# Reading a nanobody interface on a HigA antidote protein

Target, a HigA family addiction module antidote protein from Undibacterium (possibly one domain of it): MKNKPIERDPNRKPTHPGEILKENVLPELRISQAALAKKLNVSRYTISKILQAKASLNAEISVALEAHVGSTAEQWMRMQIAHDLWVARRSAKLY

Starting binder, a nanobody: EVQLVESGGGLVQAGGSLRLSCVASGIISDNDELAWYRQPPGNERDWVATIFGRYFISADSVKGRFTVSRDNAKNTLYLQMNSLEPEDTATYYCWDEASQIWGQGTLVTVSS

Predicted complex (target, then binder):
Amino acid sequence: MKNKPIERDPNRKPTHPGEILKENVLPELRISQAALAKKLNVSRYTISKILQAKASLNAEISVALEAHVGSTAEQWMRMQIAHDLWVARRSAKLY
Amino acid sequence: EVQLVESGGGLVQAGGSLRLSCVASGIISDNDELAWYRQPPGNERDWVATIFGRYFISADSVKGRFTVSRDNAKNTLYLQMNSLEPEDTATYYCWDEASQIWGQGTLVTVSS
């Protein structure tokens, strides 16, 4: 019988914070992307890219999320970092 | 050091419902990222859902059928499973992102 060690699934991409914003936060608050951008004091372009998982949170945006949405800035950044490292490691393997 | 203990697994007929619990040995809060995974017999462990603050996101295969919640006063994470299908048969694990710790698992068997 094979002993299955506890480990993270290496093939599952960590959740990008933009997915939480798009699928949970916007519907809960019943607001548009533009309204979220205003609440976070960022451009509509920046928020659009984050929601598409095409741009990363930075510390300033993460502090704004803590203030207006919840969770800690550290937790938002940790989620973003996990996603970004996973993507980077996959790219390194392809080379 | 966090320890996680899952419970609530068992045998249920297709279409039925079941609620799993995951009790943490340490204090948990809305700031903790916690998740449910499952491992079907003979297969790899698959992601089911992640809770972050009061929000959760789930795999497409369970979306609309499974919900995640937590009771921070009881240090407990819940997975409410509805409209169960035989394909949901698996050992279910909870997982803490910060500590990278898994629970021991609880077996759910869905009969047709």

## The site

HigA proteins are the antitoxin halves of bacterial toxin-antitoxin pairs. Residues of both chains are numbered sequentially along the sequences shown, so the nanobody numbers follow no antibody scheme. The structures are modelled, and each effect on binding reported here comes from a computed interface score, not from a laboratory measurement.

The target offers a mixed surface. Its helices supply greasy or aromatic residues (Ile20, Val25, Val69, Trp76, Met79) alongside acidic ones (Glu19, Glu23, Glu28) and Arg78. Its loops add Ile6, Glu7, Arg8, Arg12, Thr15, Ser71 and Thr72.

In the starting model, the binder's CDR2 lies on the helices: Phe52 covers Ser71, Gln75, Trp76 and Met79, while Tyr55 sits among Ile20, Asn24, Val25, Glu28 and Val69. CDR1 reaches Thr72 and Gln75 through Asn31. CDR3 brings Trp95 and Glu97 to Arg8. This design is the first baseline; each later trial starts from the best design so far.

## CDR2 on the target's helices

Q: Trial 1. What verdict would you give the mutation tyrosine 55 to alanine for binding the target?

A: Unfavourable; predicted binding goes down plainly, and the baseline stays. Tyr55, in CDR2, rests against the target's Ile20, Asn24, Val25, Glu28 and Val69 and hydrogen-bonds to Glu28. The alanine model gives no reliable placement, so its new contacts can't be read. Alanine lacks both the aromatic ring and the hydroxyl, which probably explains the loss.

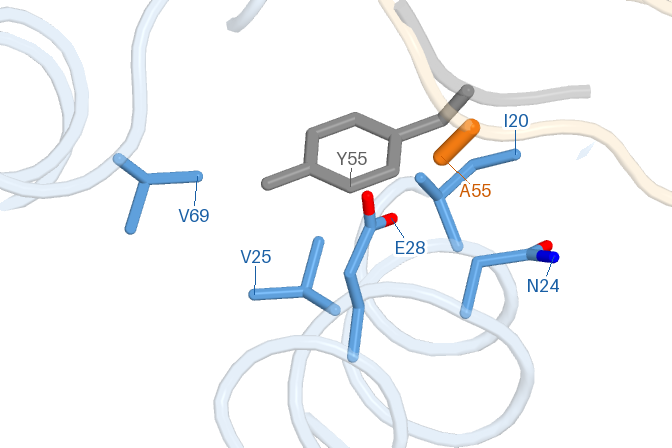
Close-up of tyrosine 55 to alanine, with the old side chain in gray, the new one in orange and the target's Ile20, Asn24, Val25, Glu28 and Val69 in blue. Throughout, dashed lines are the polar contacts of just the one model drawn; some don't hold up in repeat predictions, and the text doesn't count them.

Q: Trial 2. Assuming a variant with phenylalanine 52 to leucine, phenylalanine 56 to tryptophan, isoleucine 57 to valine and glutamine 100 to asparagine were built, would it beat the baseline at binding the target?

A: Most likely, yes, and by a large predicted margin; all four mutations carry forward. In CDR2, Leu52 keeps Gln75, Trp76 and Met79 but gives up Ser71. Trp56 keeps its backbone hydrogen bond to the target's Asn24 and now also covers that residue. Val57 touches Glu19, Ile20 and Glu23, where isoleucine touched only Ile20. In CDR3, Asn100 makes only slight contact with Glu7 and Arg8. Elsewhere the binder's Thr50 gains Thr15 and Glu33 gains Met79, while Arg54 loses its salt bridge with Glu28. Broader CDR2 contact may explain the gain, but the four mutations can't be separated.

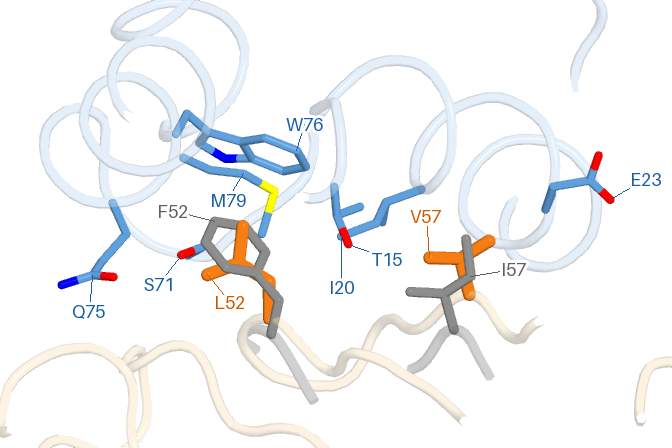
Close-up of phenylalanine 52 to leucine and isoleucine 57 to valine, with the target's Thr15, Ile20, Glu23, Ser71, Gln75, Trp76 and Met79.

## CDR1 beside its neighbours

Q: Trial 3. Is the variant with asparagine 31 to serine and valine 57 to tyrosine worth synthesizing if my goal is stronger predicted binding?

A: No, it probably binds much worse, so neither mutation is kept. Ser31, in CDR1, still meets the target's Ser71 and Thr72. Tyr57, in CDR2, keeps Glu19, Ile20 and Glu23 and even adds a hydrogen bond to Glu19. What disappears is the salt bridge between the binder's Lys63 and the target's Glu23. Tyrosine's bulk may disturb that pairing, though the contacts alone hardly account for so large a drop.

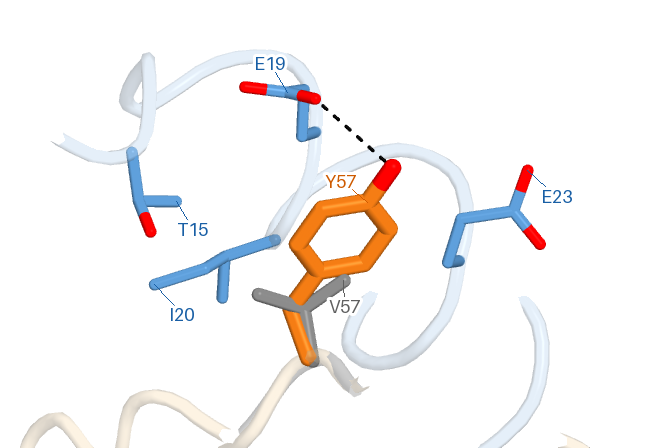
Close-up of valine 57 to tyrosine, with the target's Thr15, Glu19, Ile20 and Glu23.

Q: Trial 4. Rank the variant with asparagine 31 to phenylalanine, leucine 52 to serine, tyrosine 55 to phenylalanine and alanine 98 to leucine against the baseline: which binds the target more strongly?

A: The baseline is predicted to bind far more strongly, and it stands. Before the change, Asn31 covers Ser71 and Thr72, Leu52 covers Gln75, Trp76 and Met79, and Tyr55 hydrogen-bonds to the backbone of Val69; Ala98, in CDR3, only grazes Arg78. None of the new side chains can be placed with confidence. Serine is small and polar where leucine meets Trp76 and Met79, a likely handicap, but the blame can't be divided among four mutations.

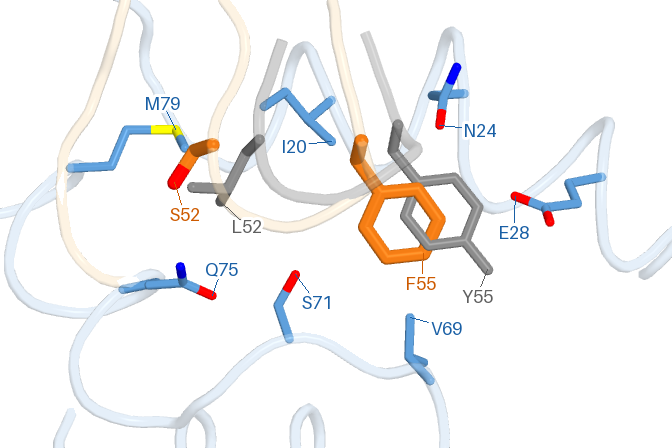
Close-up of tyrosine 55 to phenylalanine and leucine 52 to serine, with the target's Ile20, Asn24, Glu28, Val69, Ser71, Gln75 and Met79.

Q: Trial 5. In a hypothetical where the baseline acquires leucine 52 to glycine and tryptophan 95 to aspartate, which direction would binding move?

A: Downward, most likely, and a long way; the baseline is unchanged. Leu52 is the CDR2 residue on Gln75, Trp76 and Met79, and Trp95 is the CDR3 residue lying against the target's Arg8. The model offers no trustworthy position for either replacement. Glycine has no side chain to cover the helix, and aspartate has no aromatic surface, so both losses may matter.

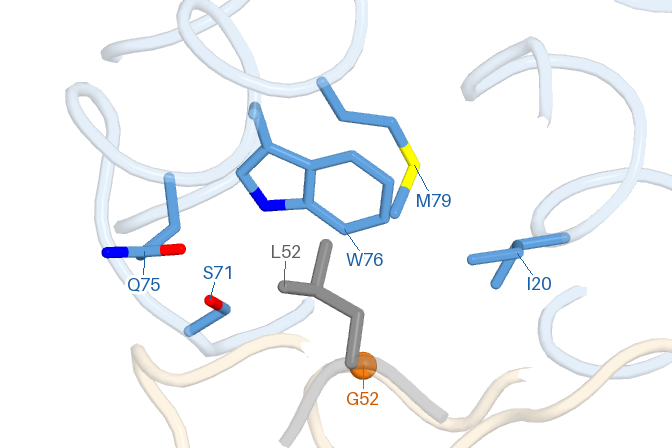
Close-up of leucine 52 to glycine, the variant laid onto the earlier design's pose, with the target's Ile20, Ser71, Gln75, Trp76 and Met79.

Q: Trial 6. What verdict would you give aspartate 32 to serine, threonine 50 to tyrosine, leucine 52 to tyrosine and tryptophan 95 to glutamate, made together, for binding the target?

A: Unfavourable; predicted binding goes down sharply, and none of the four is adopted. In the baseline, Asp32 hydrogen-bonds to Gln75, Thr50 both touches and hydrogen-bonds to Thr15, Leu52 covers Gln75, Trp76 and Met79, and Trp95 lies on Arg8. Where the replacements end up is uncertain. Two tyrosines in place of smaller CDR2 residues may simply be too bulky, but the trial doesn't isolate them.

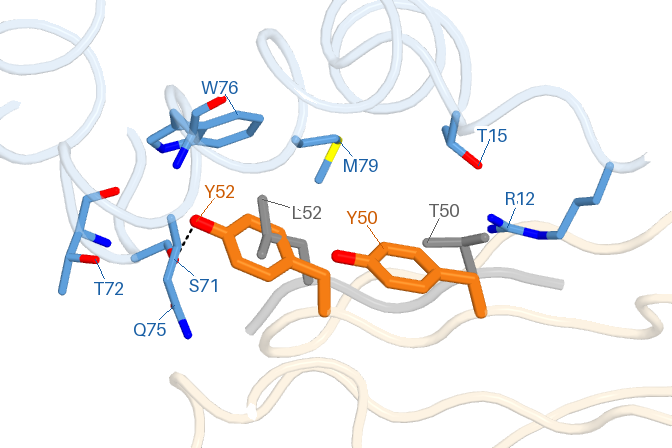
Close-up of leucine 52 to tyrosine and threonine 50 to tyrosine, with the target's Arg12, Thr15, Ser71, Thr72, Gln75, Trp76 and Met79.

Q: Trial 7. Assuming the aspartate 32 to glycine variant were built, would it beat the baseline at binding the target?

A: Most likely, yes; the predicted gain is plain, and Gly32 joins the baseline. The CDR1 aspartate gives up its hydrogen bond to the target's Gln75, leaving glycine with only a slight touch there. In return, the neighbouring Asn31 gains a backbone hydrogen bond to Ser71. Glycine is small and flexible, which may let CDR1 settle better against the target.

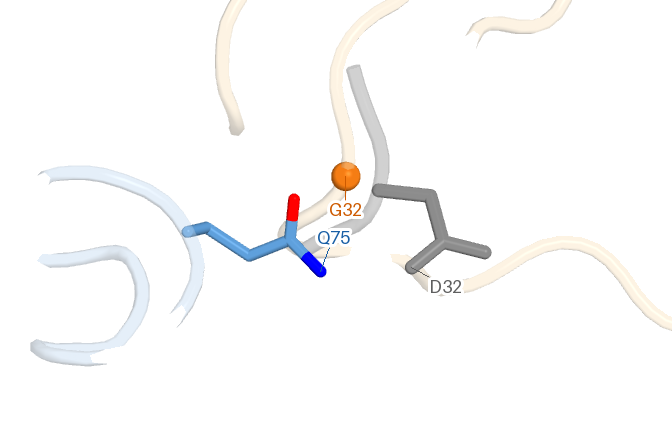
Close-up of aspartate 32 to glycine, with the target's Gln75.

Q: Trial 8. Is the variant with asparagine 31 to aspartate, glycine 32 to aspartate, tryptophan 56 to tyrosine and asparagine 100 to glutamine worth synthesizing if my goal is stronger predicted binding?

A: No, it probably binds much worse, and the baseline keeps its own residues. Asp32 regains a hydrogen bond to Gln75, but Asp31 lacks the backbone bond to Ser71 that Asn31 makes. Tyr56 keeps its backbone bond to Asn24 without covering that residue as tryptophan does. Gln100 loses asparagine's hydrogen bond to the backbone of Ile6, and the binder's Glu97 loses its salt bridge with Arg78. A regained salt bridge from Arg54 to Glu28 evidently doesn't compensate; which mutation costs most is unknown.

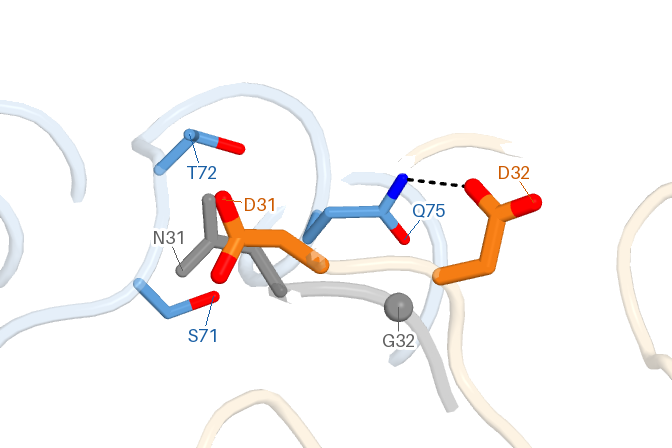
Close-up of asparagine 31 to aspartate and glycine 32 to aspartate, with the target's Ser71, Thr72 and Gln75.

Q: Trial 9. Rank the variant with asparagine 31 to arginine and valine 57 to isoleucine against the baseline: which binds the target more strongly?

A: The baseline is predicted to bind more strongly, by a plain margin, and it remains. Arg31 leaves Ser71 and Thr72 for faint contact with Gln75 and Arg78. Ile57 still touches Glu19, Ile20 and Glu23, just as valine does. Putting a positive arginine near the target's Arg78 may be unhelpful, although the second mutation keeps this from being a clean test.

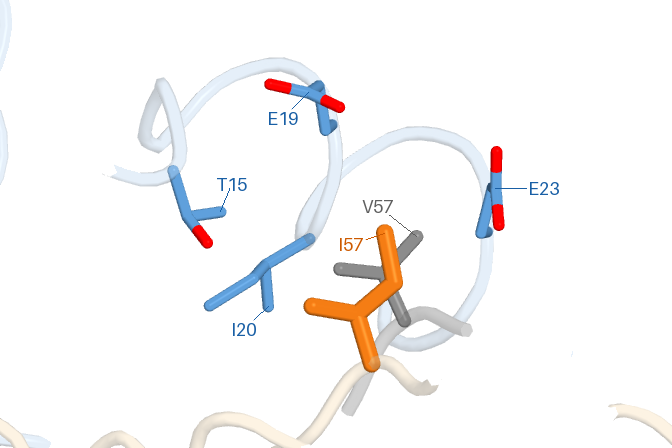
Close-up of valine 57 to isoleucine, with the target's Thr15, Glu19, Ile20 and Glu23.

## CDR3 at the target's arginines

Q: Trial 10. In a hypothetical where the baseline acquires glutamate 97 to tyrosine, which direction would binding move?

A: Downward, most likely, by a plain margin, so Glu97 stays. This CDR3 glutamate rests on the target's Arg78 and forms a salt bridge with it. Tyr97 touches both Arg8 and Arg78 and adds a backbone hydrogen bond to Arg8, yet it has no negative charge. Losing the charge pairing is the likely cost, and here a single mutation isolates the effect.

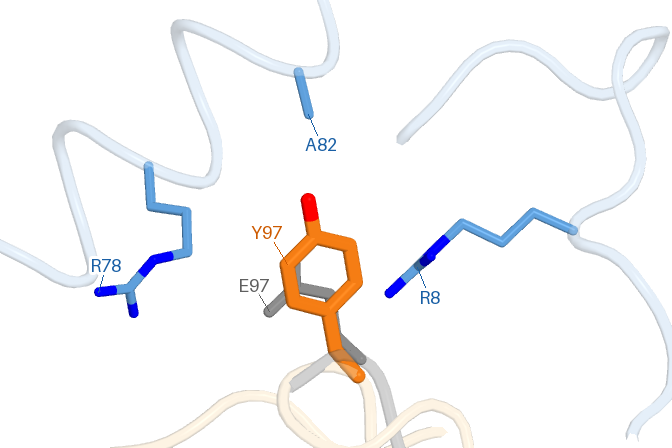
Close-up of glutamate 97 to tyrosine, with the target's Arg8, Arg78 and Ala82.

Q: Trial 11. What verdict would you give tryptophan 95 to aspartate together with alanine 98 to glutamate for binding the target?

A: Unfavourable; predicted binding falls a long way, and both mutations are dropped. Trp95 lies against Arg8, whereas Asp95 only grazes it. Glu98 makes slight contact with Arg8 and Gln75, and the existing Glu97 loses its salt bridge with Arg78. Opposite charge alone apparently doesn't replace tryptophan's broad aromatic surface, though Glu98 may share the blame.

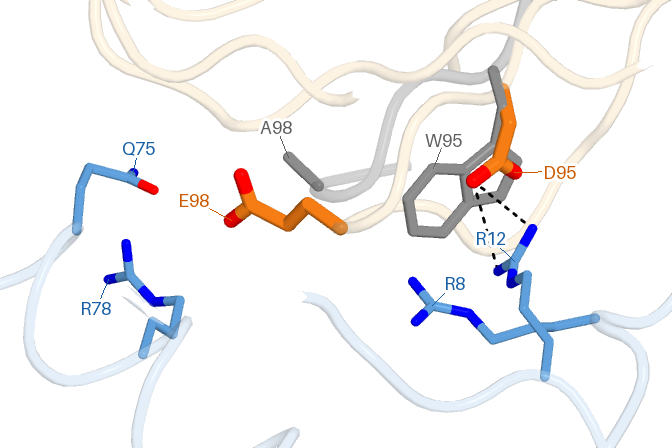
Close-up of alanine 98 to glutamate and tryptophan 95 to aspartate, with the target's Arg8, Arg12, Gln75 and Arg78.

## The CDR1 tip and the surfaces around it

Q: Trial 12. Assuming the asparagine 31 to threonine variant were built, would it beat the baseline at binding the target?

A: Probably not; it is predicted to fall plainly short, and Asn31 is retained. The asparagine covers the target's Ser71 and Thr72 and makes a backbone hydrogen bond to Ser71. Thr31 instead makes faint contact with Gln75 and Arg78, while the adjacent Asp30 picks up a backbone bond to Gln75. As the only mutation, it suggests that losing asparagine's hold on Ser71 and Thr72 is costly.

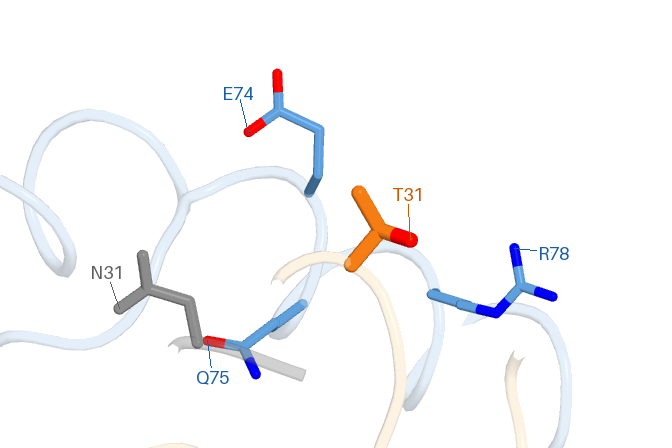
Close-up of asparagine 31 to threonine, the old binder laid onto the new pose, with the target's Glu74, Gln75 and Arg78.

Q: Trial 13. Is the variant with glutamate 97 to aspartate, alanine 98 to serine, asparagine 100 to methionine and isoleucine 101 to glutamate worth synthesizing if my goal is stronger predicted binding?

A: No, it probably binds much worse; the CDR3 of the baseline is left alone. Asp97 keeps a negative charge and bridges to both Arg8 and Arg78. Ser98 grazes Arg78 as alanine does, and residue 101 has no steady contact before or after. Met100 still covers Glu7 but can't replace asparagine's hydrogen bond to the backbone of Ile6. That lost polar contact may contribute, but it doesn't clearly explain so large a fall.

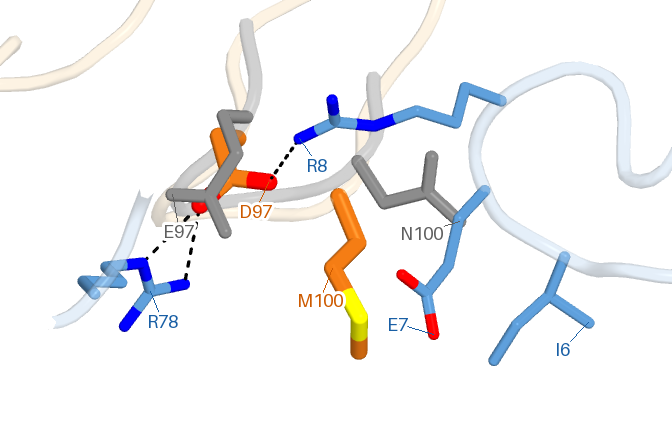
Close-up of asparagine 100 to methionine and glutamate 97 to aspartate, with the target's Ile6, Glu7, Arg8 and Arg78.

Q: Trial 14. Rank the variant with asparagine 31 to valine and alanine 98 to glutamate against the baseline: which binds the target more strongly?

A: The baseline is expected to bind more strongly, by a plain margin, and neither mutation enters it. Val31 gives up Ser71 and Thr72 for light touches on Glu74, Gln75 and Arg78. Glu98 lies more fully on Arg78 than alanine does. Valine has no polar side-chain group for this largely polar patch, a plausible weakness, but the pair is not separated.

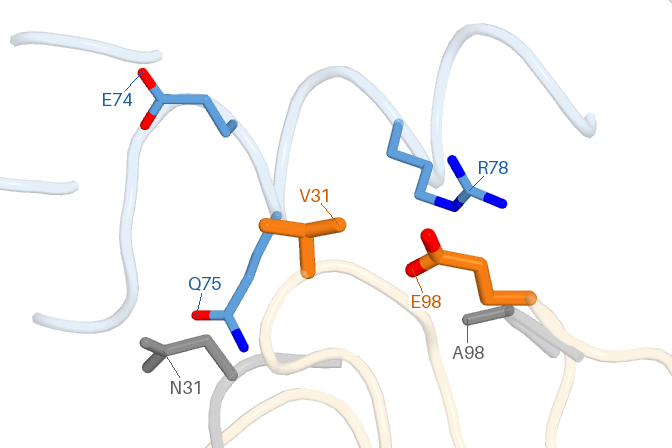
Close-up of asparagine 31 to valine and alanine 98 to glutamate, the old binder laid onto the new pose, with the target's Glu74, Gln75 and Arg78.

Q: Trial 15. In a hypothetical where the baseline acquires glycine 32 to isoleucine and valine 57 to alanine, which direction would binding move?

A: Downward, most likely, and steeply, so Gly32 and Val57 remain. Ile32 touches Gln75 no better than glycine does, and beside it Asn31 loses Ser71 and Thr72, shifting its backbone hydrogen bond to Gln75. Ala57 keeps Glu19 and Ile20 but no longer reaches Glu23. Isoleucine's bulk may displace the CDR1 tip, while the smaller alanine may add its own cost.

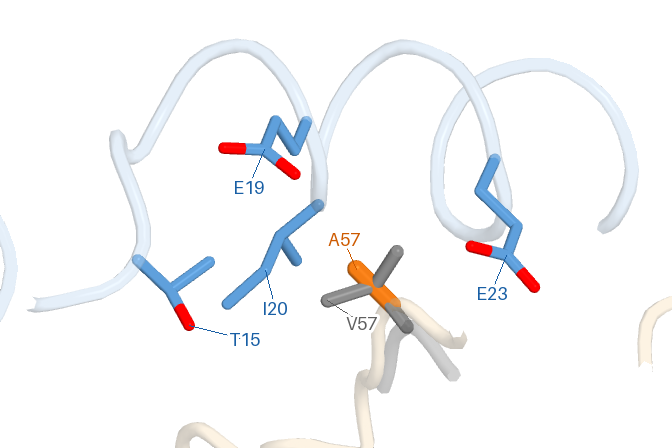
Close-up of valine 57 to alanine, with the target's Thr15, Glu19, Ile20 and Glu23.

Q: Trial 16. What verdict would you give tyrosine 55 to valine together with tryptophan 95 to asparagine for binding the target?

A: Unfavourable; the predicted drop in binding is large, and the baseline holds. Val55 touches Ile20, Val25 and Trp76 but abandons Asn24, Glu28 and Val69, which tyrosine covers. Asn95 has no steady contact in place of tryptophan's cover over Arg8, and Glu97 again loses its salt bridge with Arg78. Both mutations remove an aromatic ring, a likely common weakness, but their shares are unknown.

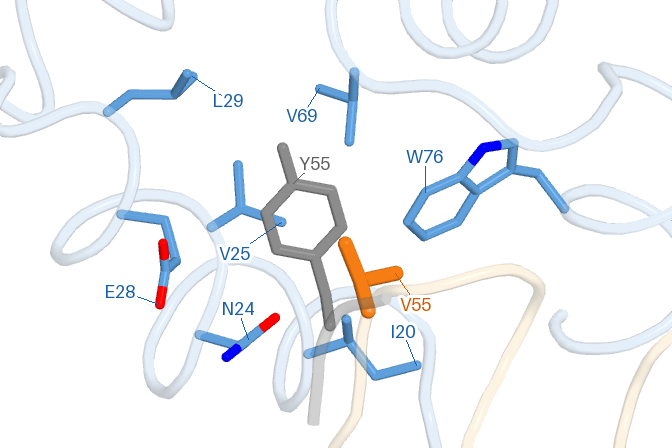
Close-up of tyrosine 55 to valine, with the target's Ile20, Asn24, Val25, Glu28, Leu29, Val69 and Trp76.

## Small side chains and the CDR2 rim

Q: Trial 17. Assuming a variant with threonine 50 to serine and serine 99 to isoleucine were built, would it beat the baseline at binding the target?

A: Probably not; it is predicted to fall far short, and Thr50 and Ser99 stay. Thr50 touches the target's Thr15 and hydrogen-bonds to it, while Ser50 only brushes Arg12 and Thr15. Residue 99, in CDR3, has no steady contact either way. Asn31 also loses Ser71 and Thr72. Serine lacks threonine's methyl group, which may weaken its fit, though Ile99 clouds the reading.

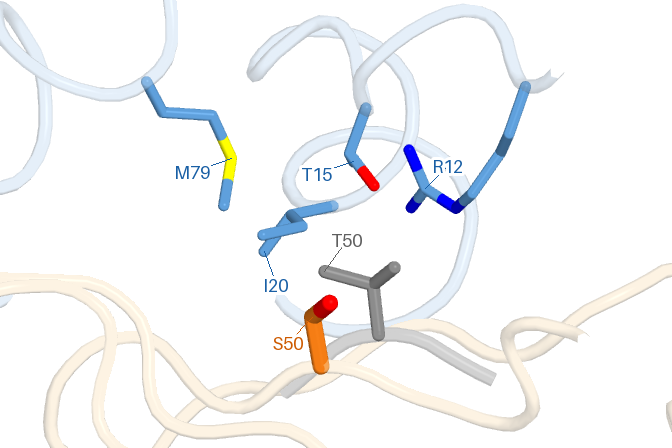
Close-up of threonine 50 to serine, with the target's Arg12, Thr15, Ile20 and Met79.

Q: Trial 18. Is the variant with leucine 34 to methionine and glycine 53 to alanine worth synthesizing if my goal is stronger predicted binding?

A: Yes, likely worth it: predicted binding improves plainly, and both mutations join the baseline. Residue 34, in CDR1, has no steady target contact as leucine or as methionine. In CDR2, Gly53 makes none either, but Ala53 rests on the target's Ser71. That small added contact may help, yet the trial can't show how much Met34 contributes.

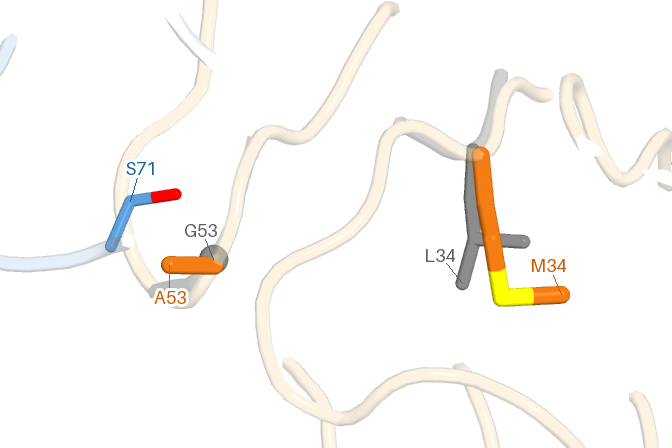
Close-up of glycine 53 to alanine and leucine 34 to methionine, with the target's Ser71.

Q: Trial 19. Rank the variant with serine 29 to leucine and tyrosine 55 to leucine against the baseline: which binds the target more strongly?

A: The baseline is predicted to bind more strongly, by a plain margin, and it is unchanged. Leu29, in CDR1, loses serine's slight touch on Gln75. Leu55 meets Ile20, Val25 and Trp76 but misses Asn24, Glu28 and Val69, and Asn31 loses Ser71 and Thr72. Leucine is greasy but has neither ring nor hydroxyl, a probable disadvantage at this mixed patch.

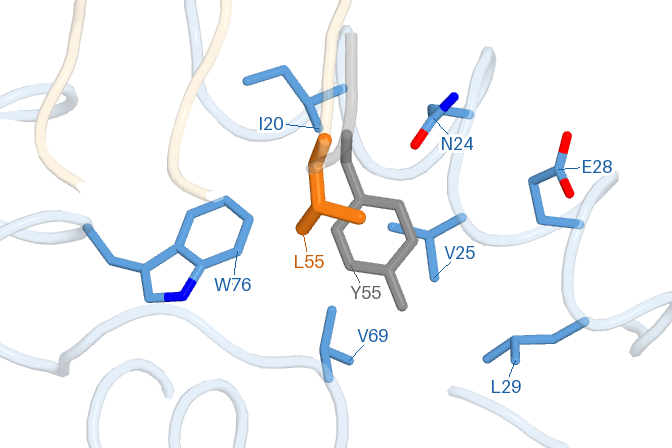
Close-up of tyrosine 55 to leucine, with the target's Ile20, Asn24, Val25, Glu28, Leu29, Val69 and Trp76.

The overall best is therefore the design from trial 18, predicted to bind far better than the start. It combines the mutations of trials 2, 7 and 18: EVQLVESGGGLVQAGGSLRLSCVASGIISDNGEMAWYRQPPGNERDWVATILARYWVSADSVKGRFTVSRDNAKNTLYLQMNSLEPEDTATYYCWDEASNIWGQGTLVTVSS

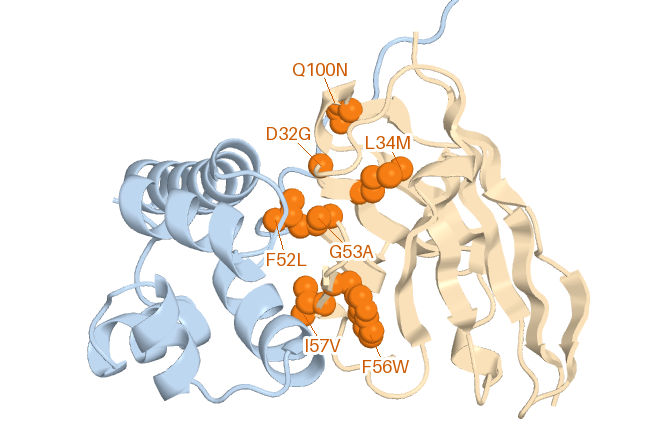
The whole final complex, with the target in pale blue, the binder in pale orange and the side chains that differ from the start as orange spheres.

## What this target wants from a binder

Q: Which binder positions carry the interface, and what does each need?

A: The predictions favor a CDR2 that fits closely over the helices. Position 55 wants tyrosine: alanine loses on its own, and phenylalanine, valine and leucine all lose in combinations. Position 52 appears to want a medium, greasy leucine over Trp76 and Met79; glycine, serine and tyrosine all sit in losing variants. Threonine at 50, tryptophan at 56 and valine at 57 belong to the best design, but no trial isolates them.

In CDR1, asparagine at 31 is favored for its contacts with Ser71 and Thr72, and threonine alone is predicted to be worse. Glycine beside it, at 32, beats aspartate in a direct computed comparison. In CDR3, tryptophan at 95 covers Arg8, and every variant replacing it with an acid or asparagine is predicted to fall far behind, always with other mutations present. Glutamate at 97 suits Arg78, and tyrosine alone is predicted to be worse there. Asparagine at 100 can reach the backbone of Ile6, though its own worth is untested.

Q: What should a designer avoid?

A: The predictions advise against stripping aromatic surface from 55 or 95, removing the negative charge at 97, or disturbing Asn31. They also caution that an extra hydrogen bond or salt bridge doesn't guarantee a gain, since several losing variants acquire one. Small changes such as alanine at 53 may help, but that predicted benefit remains tied to methionine at 34.